# Shaping a minibinder against MraZ

The binder covers a mostly helical surface of MraZ, a transcriptional regulator from Fibrobacteraceae, where a patch of aromatic and other hydrophobic side chains lies among charged residues. The starting design is a minibinder of 83 residues in four helices. All structures and binding effects described here come from computation, and none has been measured in a laboratory.

Target sequence: MELNAFIGNAKTAIDEKGRSSFPREFRRLLSEEESSSLILAYGSRDSLILFTLEEYRKFIAKIESRPQTSKNVRFNRMFKANSHYVSLDGQNRILLSKNDIAYAKLDGEVLYVARSGKSAELWNPSIYNEKFGFNTEEDFNEFDAGFFDDEPSGDVDENR

Starting binder: SEDLTPEQRREYDEVAAELAEGKIDKVQWQIFMGIVDSDNSERERRFWRAVVRMAIERLREGYEDTPAGREAIADLEELLEEL

This is the structural model for those sequences.
């Protein structure tokens, strides 16, 4: 099956220079051209987003399709200004800048989480678990109730 | 509030906490990213309207007398009209 999208997550170490091993399962889906033209951008909630160039173009098109209010124009400009190219090196690693590490509050480790298509979020693993982990039976029960809703639960565009 | 998924509730509470800490730029960035990343369903639009209304209320309560707070309120009011 050719899903052509990242799946799952992987935790990797960040070395002293800010290099992080790229998940092997994600690398397998990238061409040489894609691996040399990745883009890292600021995400929400203390995270980064890693895009292939094609996925980045889709995201920019989505932003630019909104009304051209002063706030939207300013956001689009700042989103691009906070994005930068990265590439996989010969040892299958990407370099995270000091600003990237500070923005996502990374501390020696990074969790790559599949997003949509060939894009991924990068998180501090502890922060990710705190925000999205199941900590009580109550949290699990609310998730479970929505999961078994008879209607399509609303998000039909990506996780079919 | 009773309509919120666990993830939406956490996101709402995070925005409120960051506003209480005065992180106005971070909150606006988080709100804009969440809206752009949404599926535009009625549930998601309702959620983001609620977040934006709360943010405007909190900014008016605590930051309206600063230029940054007034600018943020104006930007969020404009964004609310989109939703």
């Amino acid at each position: 099956m050719e899903l052509n999208a990242f799946i799952g997550n992987a935790k990797t170490a960040i070395d002293e220079k800010g290099r992080s091993s790229f998940p092997r399962e994600f690398r397998r889906l990238l061409s040489e051209e894609e691996s040399s033209s990745l883009i890292l951008a600021y995400g929400s909630r203390d995270s980064l987003i890693l895009f292939t160039l094609e996925e980045y173009r889709k995201f920019i098109a989505k932003i630019e399709s909104r009304p051209q209010t002063s706030k939207n124009v300013r956001f689009n400009r700042m989103f691009k200004a906070n994005s930068h190219y990265v590439s996989l090196d010969g040892q299958n690693r990407i370099l995270l800048s000091k600003n990237d590490i500070a923005y996502a509050k990374l501390d020696g480790e990074v969790l790559y989480v599949a997003r949509s298509g060939k894009s991924a979020e990068l998180w501090n693993p502890s922060i990710y678990n705190e925000k999205f982990g199941f900590n009580t039976e109550e949290d699990f029960n609310e998730f479970d109730a929505g999961f078994f809703d008879d209607e399509p639960s609303g998000d039909v565009d990506e996780n079919r | 509030s009773e309509d919120l998924t666990p993830e939406q509730r956490r996101e709402y509470d995070e925005v409120a906490a960051e506003l209480a800490e005065g992180k106005i730029d971070k909150v606006q960035w988080q709100i804009f990213m969440g809206i752009v990343d949404s599926d535009n369903s009625e549930r998601e639009r309702r959620f983001w309207r609620a977040v934006v209304r709360m943010a405007i209320e909190r900014l008016r309560e605590g930051y309206e007398d600063t230029p940054a707070g007034r600018e943020a309120i104006a930007d969020l009011e404009e964004l609310l009209e989109e939703l």

Each candidate makes one substitution in the parent, meaning the best design so far.

1. What happens on changing glutamine 30 to glutamate? In binder helix 2, Gln30 rests against the target's Arg45. The candidate is far inferior by the score. It cannot be placed reliably on MraZ, so the cause is uncertain, but a charge here may cost more in lost hydration than the arginine can repay.

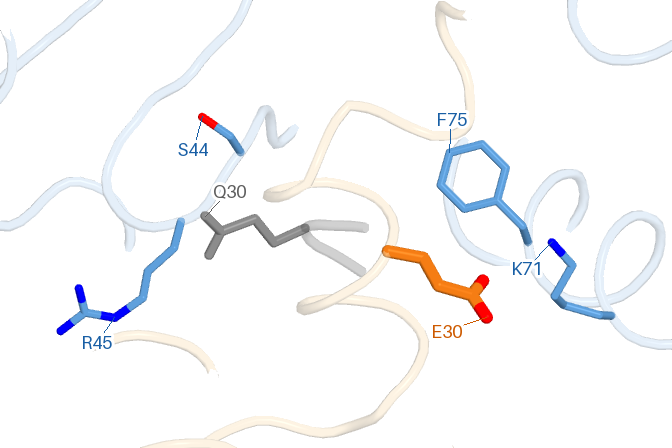
Glutamine 30 to glutamate, with the old side chain gray, the new one orange, and target Ser44, Arg45, Lys71 and Phe75 blue. Dashes in these pictures mark polar contacts in a single prediction; a bond that most other predictions lack is treated as absent in the text.

2. How does isoleucine 35 to glutamine fare? Ile35, in helix 2, only grazes target Arg66. The substitution is predicted to destabilize the complex greatly. Glutamine grazes the same arginine, but the binder shifts, and helix 1 trades polar bonds to target Lys131 for contacts with Glu130. The isoleucine may help support the binder's own fold.

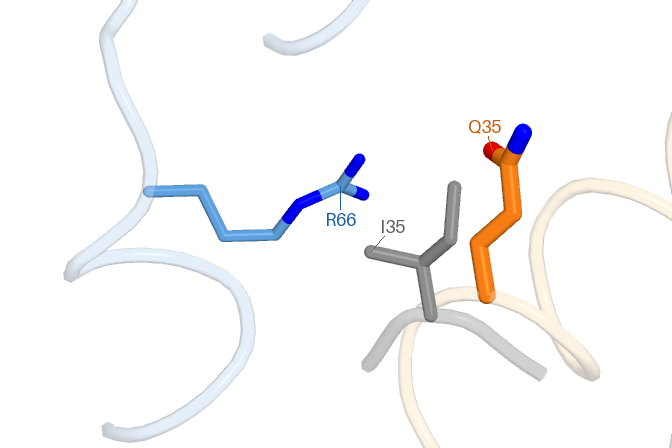
Isoleucine 35 to glutamine, beside target Arg66.

3. What comes of arginine 43 to tyrosine? From helix 3, Arg43 forms a salt bridge with target Glu151. The score is essentially unchanged, and the parent stays. The binder shifts and the tyrosine finds no lasting partner, suggesting that the bridge contributes little.

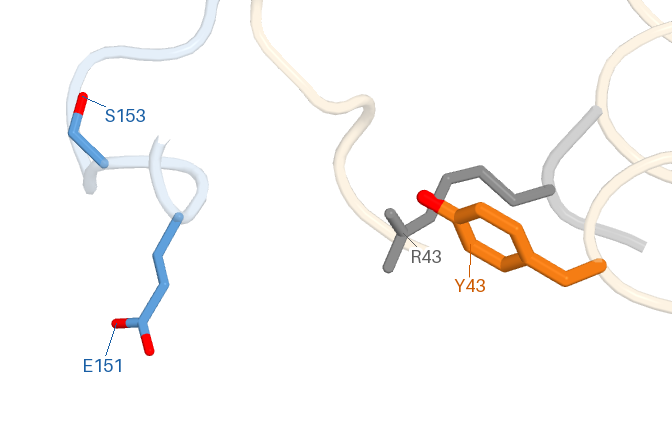
Arginine 43 to tyrosine, with target Glu151 and Ser153.

4. What does tryptophan 29 to phenylalanine do? Trp29, in helix 2, nestles among target Tyr42, Phe75, Met78 and Phe79, and hydrogen-bonds to Tyr103 and the Gly43 backbone. By the score, the candidate is far inferior. No dependable binding arrangement emerges, plausibly because the smaller ring fills less of the pocket and cannot donate a hydrogen bond.

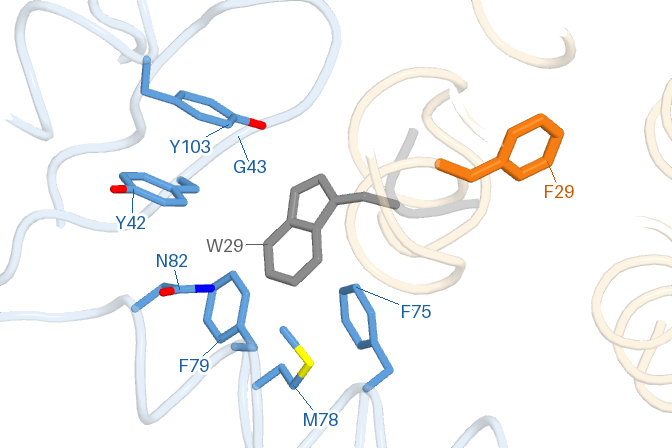
Tryptophan 29 to phenylalanine, overlaid on the parent's pose, with target Tyr42, Phe75, Met78 and Phe79.

5. What about glutamate 14 to proline? In helix 1, Glu14 pairs with target Lys131 while lying near the like-charged Asp46. This substitution is predicted to destabilize the complex. Proline makes no steady contact, and the binder shifts, losing hydrogen bonds to the target backbone at Gly43 and Lys131. Both the missing salt bridge and proline's tendency to disrupt helices may contribute.

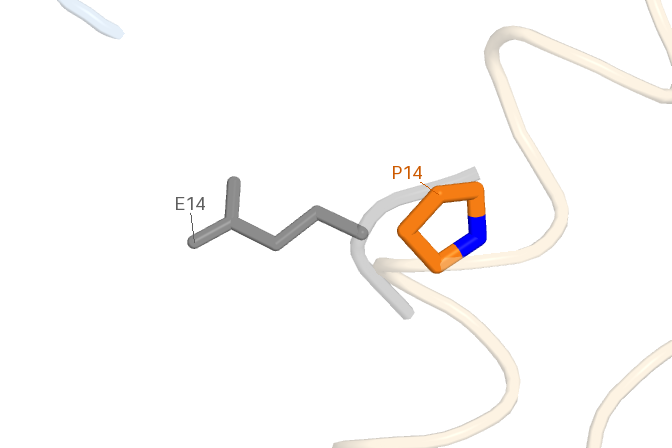
Glutamate 14 to proline, with the parent overlaid on the new pose.

6. How does glutamate 71 to arginine turn out? Glu71, in helix 4, makes only glancing contact with target Arg74. The result is far inferior by the score. The binder's placement becomes uncertain, so contacts offer no explanation, though repulsion between the two arginines is plausible.

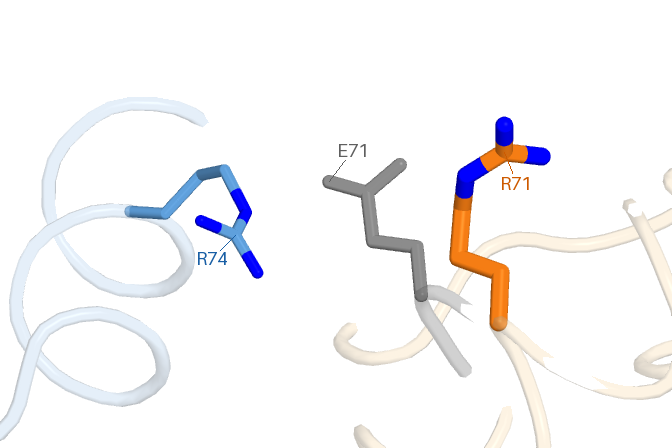
Glutamate 71 to arginine, overlaid on the parent's pose, near target Arg74.

7. What follows from tryptophan 29 to histidine? The parent's tryptophan occupies the pocket lined by target Tyr42, Phe75, Met78 and Phe79. Histidine is predicted to destabilize the complex. In a shifted pose, it keeps the hydrogen bond to target Gly43 but loses the hydrophobic contacts and the bond to Tyr103. Taken with phenylalanine, this suggests that the pocket favors both a large ring and a hydrogen-bond donor.

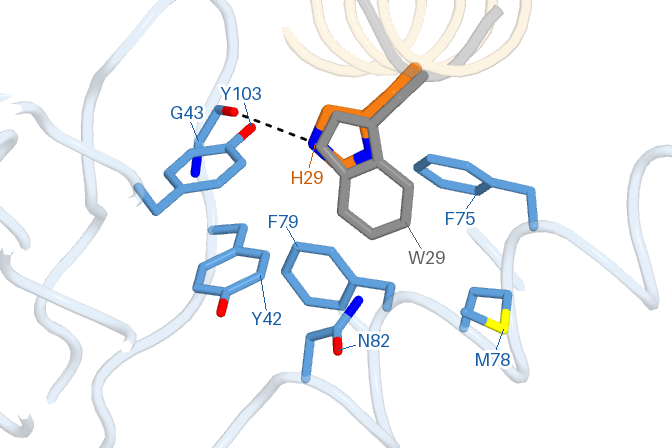
Tryptophan 29 to histidine, with target Tyr42, Gly43, Phe79 and Tyr103.

8. What is the effect of methionine 33 to isoleucine? Met33, in helix 2, lies against target Ser44, Phe59 and Phe79. The candidate is superior by the score and becomes the parent. Isoleucine retains Ser44 and Phe79, while binder Val36 loses its backbone hydrogen bond to target Lys62. The contacts do not explain the gain, but a less flexible side chain may sacrifice less freedom on binding.

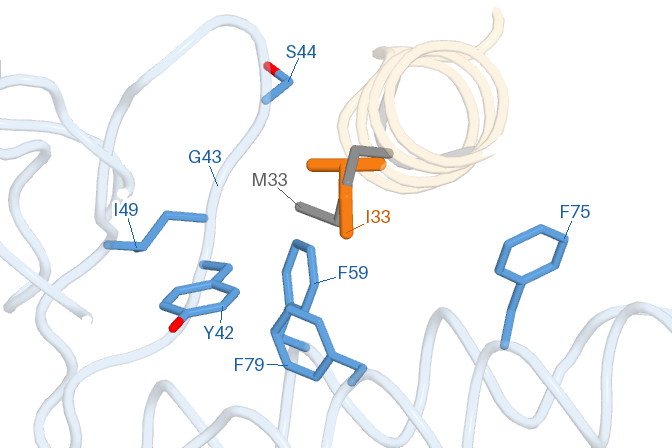
Methionine 33 to isoleucine, among target Ser44, Phe59 and Phe79.

9. How does lysine 26 to isoleucine compare? In helix 2, Lys26 forms a salt bridge with target Asp46 and sits near the positive Lys105. The substitution is predicted to destabilize the complex severely. No reliable pose is found, and the salt bridge may be worth more than any relief from repulsion.

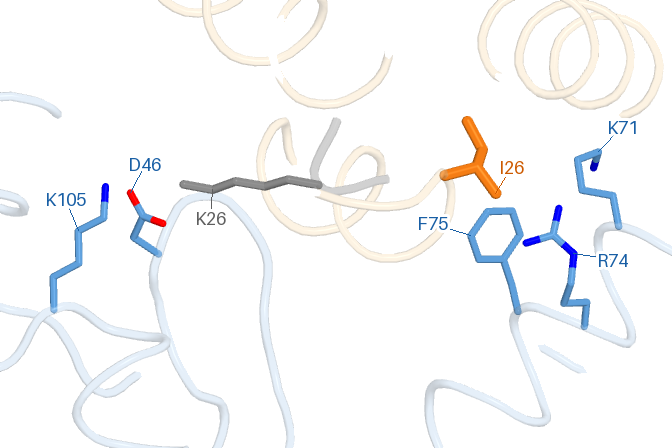
Lysine 26 to isoleucine, overlaid on the parent's pose, with target Asp46 and Lys105.

10. What happens with arginine 10 to alanine? Arg10, in helix 1, hydrogen-bonds to the backbone of target Lys131. The candidate is about level by the score and is not carried forward. Alanine merely brushes target Arg45, so the original bond appears dispensable, or alanine's preference for helices offsets its loss.

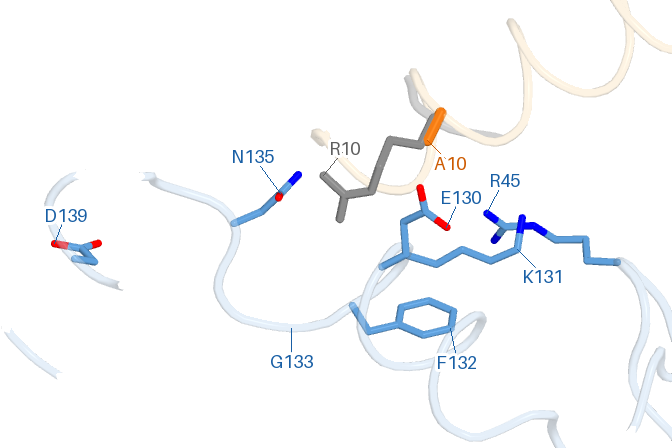
Arginine 10 to alanine, with target Arg45, Lys131 and Phe132.

11. Where does phenylalanine 32 to threonine lead? Phe32, in helix 2, presses against target Ile63 and Phe75. By the score, this candidate is far inferior. Threonine still touches Phe75 and adds a hydrogen bond to target Lys71, but loses Ile63. The polar bond probably cannot replace the ring's broad hydrophobic surface.

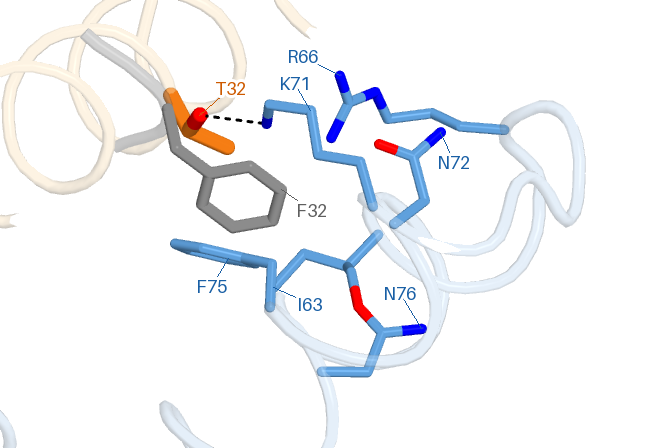
Phenylalanine 32 to threonine, with target Ile63, Lys71 and Phe75.

12. What does aspartate 75 to glutamate bring? In helix 4, Asp75 leans on target Lys71 and forms a salt bridge with Arg74. The change is predicted to destabilize the complex. Both contacts persist, leaving the result unexplained, although the longer side chain may be costlier to hold in place.

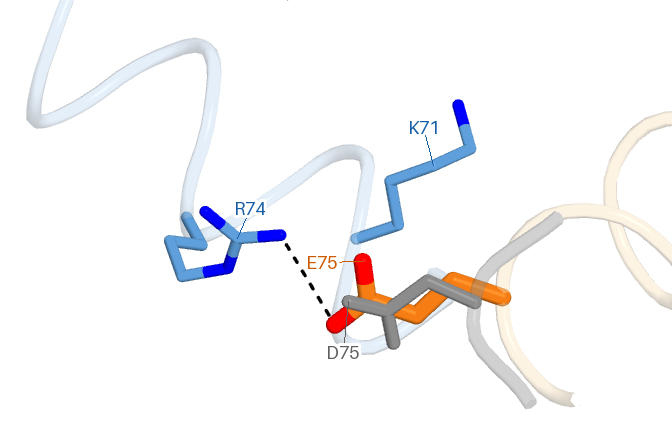
Aspartate 75 to glutamate, beside target Lys71 and Arg74.

13. How does glutamate 82 to glutamine play out? Near the end of helix 4, Glu82 forms salt bridges with target Arg66 and Lys71, touches Pro67 and hydrogen-bonds to Asn72. The candidate is inferior by the score. Glutamine keeps Pro67 and hydrogen-bonds to Arg66 and Asn72, but its neutral amide cannot form salt bridges. Although binder Asp75 now pairs with Lys71, this basic patch seems to favor a charge at position 82.

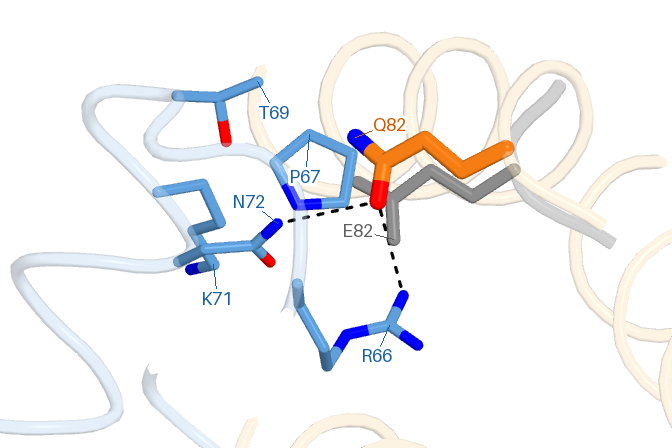
Glutamate 82 to glutamine, with target Arg66, Pro67, Lys71 and Asn72.

14. What results from isoleucine 33 to leucine? Ile33 contacts target Ser44 and Phe79 from helix 2. Leucine is predicted to destabilize the complex. Yet it keeps both contacts, adds target Gly43 and Phe59, and restores the bond from binder Val36 to target Lys62. Since methionine also trails isoleucine, branching close to the backbone may suit this position in a way that contacts do not reveal.

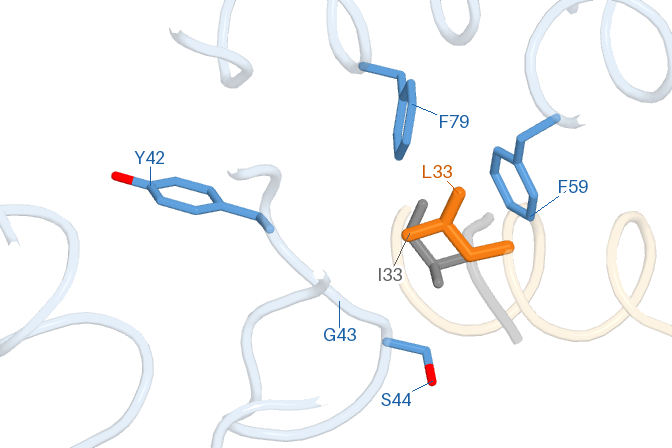
Isoleucine 33 to leucine, among target Gly43, Ser44, Phe59 and Phe79.

15. How does glutamate 11 to tryptophan fare? Glu11, in helix 1, lies along target Arg45 and forms a salt bridge with it. The substitution is predicted to stabilize the complex, making this candidate the parent. Tryptophan stays against Arg45, binder Gln30 gains a hydrogen bond to target Tyr103, and binder Val36 regains its backbone bond to target Lys62. Attraction between the aromatic ring and the arginine's positive charge may outweigh the lost bridge.

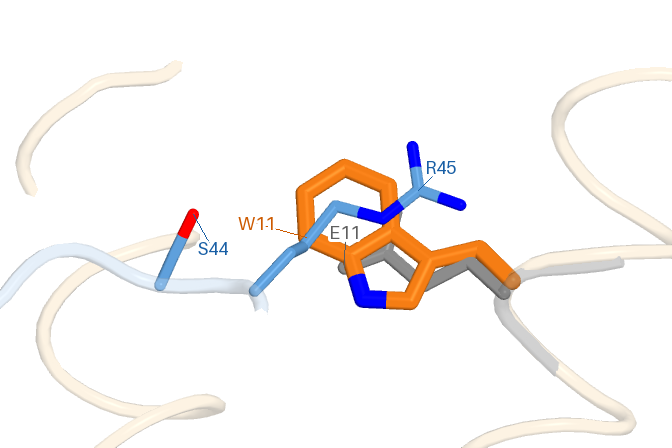
Glutamate 11 to tryptophan, beside target Ser44 and Arg45.

16. What comes of glutamate 18 to tyrosine? In helix 1, Glu18 sits close to another negative residue, target Asp46. The candidate is inferior by the score. Tyrosine hydrogen-bonds to Asp46, which looks favorable locally, but binder Val36 loses its bond to target Lys62. Candidate 8 improves despite that same loss, so the contacts give no clear reason.

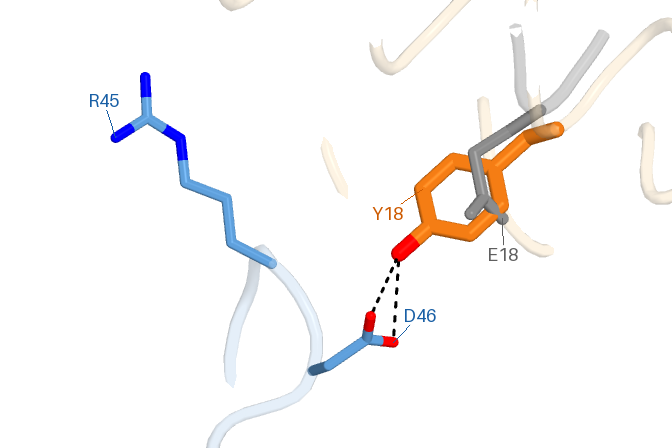
Glutamate 18 to tyrosine, with target Arg45 and Asp46.

The best design is candidate 15, which combines methionine 33 to isoleucine with glutamate 11 to tryptophan. It is far superior to the start by the score, and its interface is predicted with confidence.

Final binder: SEDLTPEQRRWYDEVAAELAEGKIDKVQWQIFIGIVDSDNSERERRFWRAVVRMAIERLREGYEDTPAGREAIADLEELLEEL

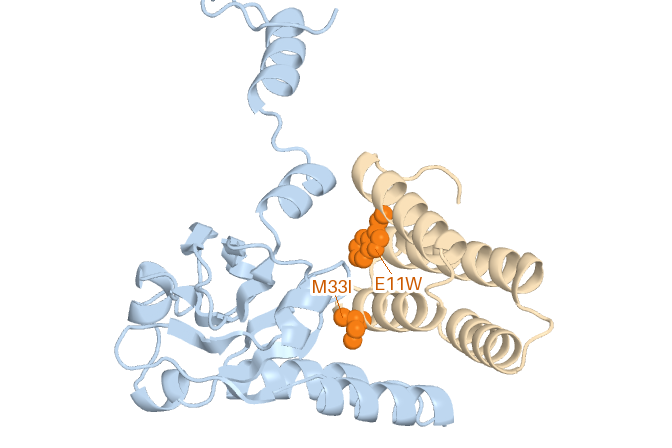
The final complex, with MraZ pale blue, the binder pale orange, and the substituted Trp11 and Ile33 as orange spheres.

On this surface of MraZ, the predictions favor a hydrophobic center supplied by binder helix 2. Tryptophan suits position 29, against target Tyr42, Met78 and Phe79. Phenylalanine at 32 covers target Ile63 and Phe75, and isoleucine is preferred to methionine or leucine at 33. Binder Val36 extends this face, though it is never varied. In helix 1, tryptophan at 11 is favored over glutamate beside target Arg45.

Around that center, the predictions favor matched charges: binder Lys26 with target Asp46, the short Asp75 with target Arg74, and Glu82 with target Arg66 and Lys71. Positions 10 and 43 tolerate the substitutions tried. The changes to avoid are smaller side chains at 29 or 32, glutamate at 30, proline at 14 and tyrosine at 18. Glutamine at 35 and arginine at 71 are also strongly disfavored, so a residue with little target contact is not necessarily free to change.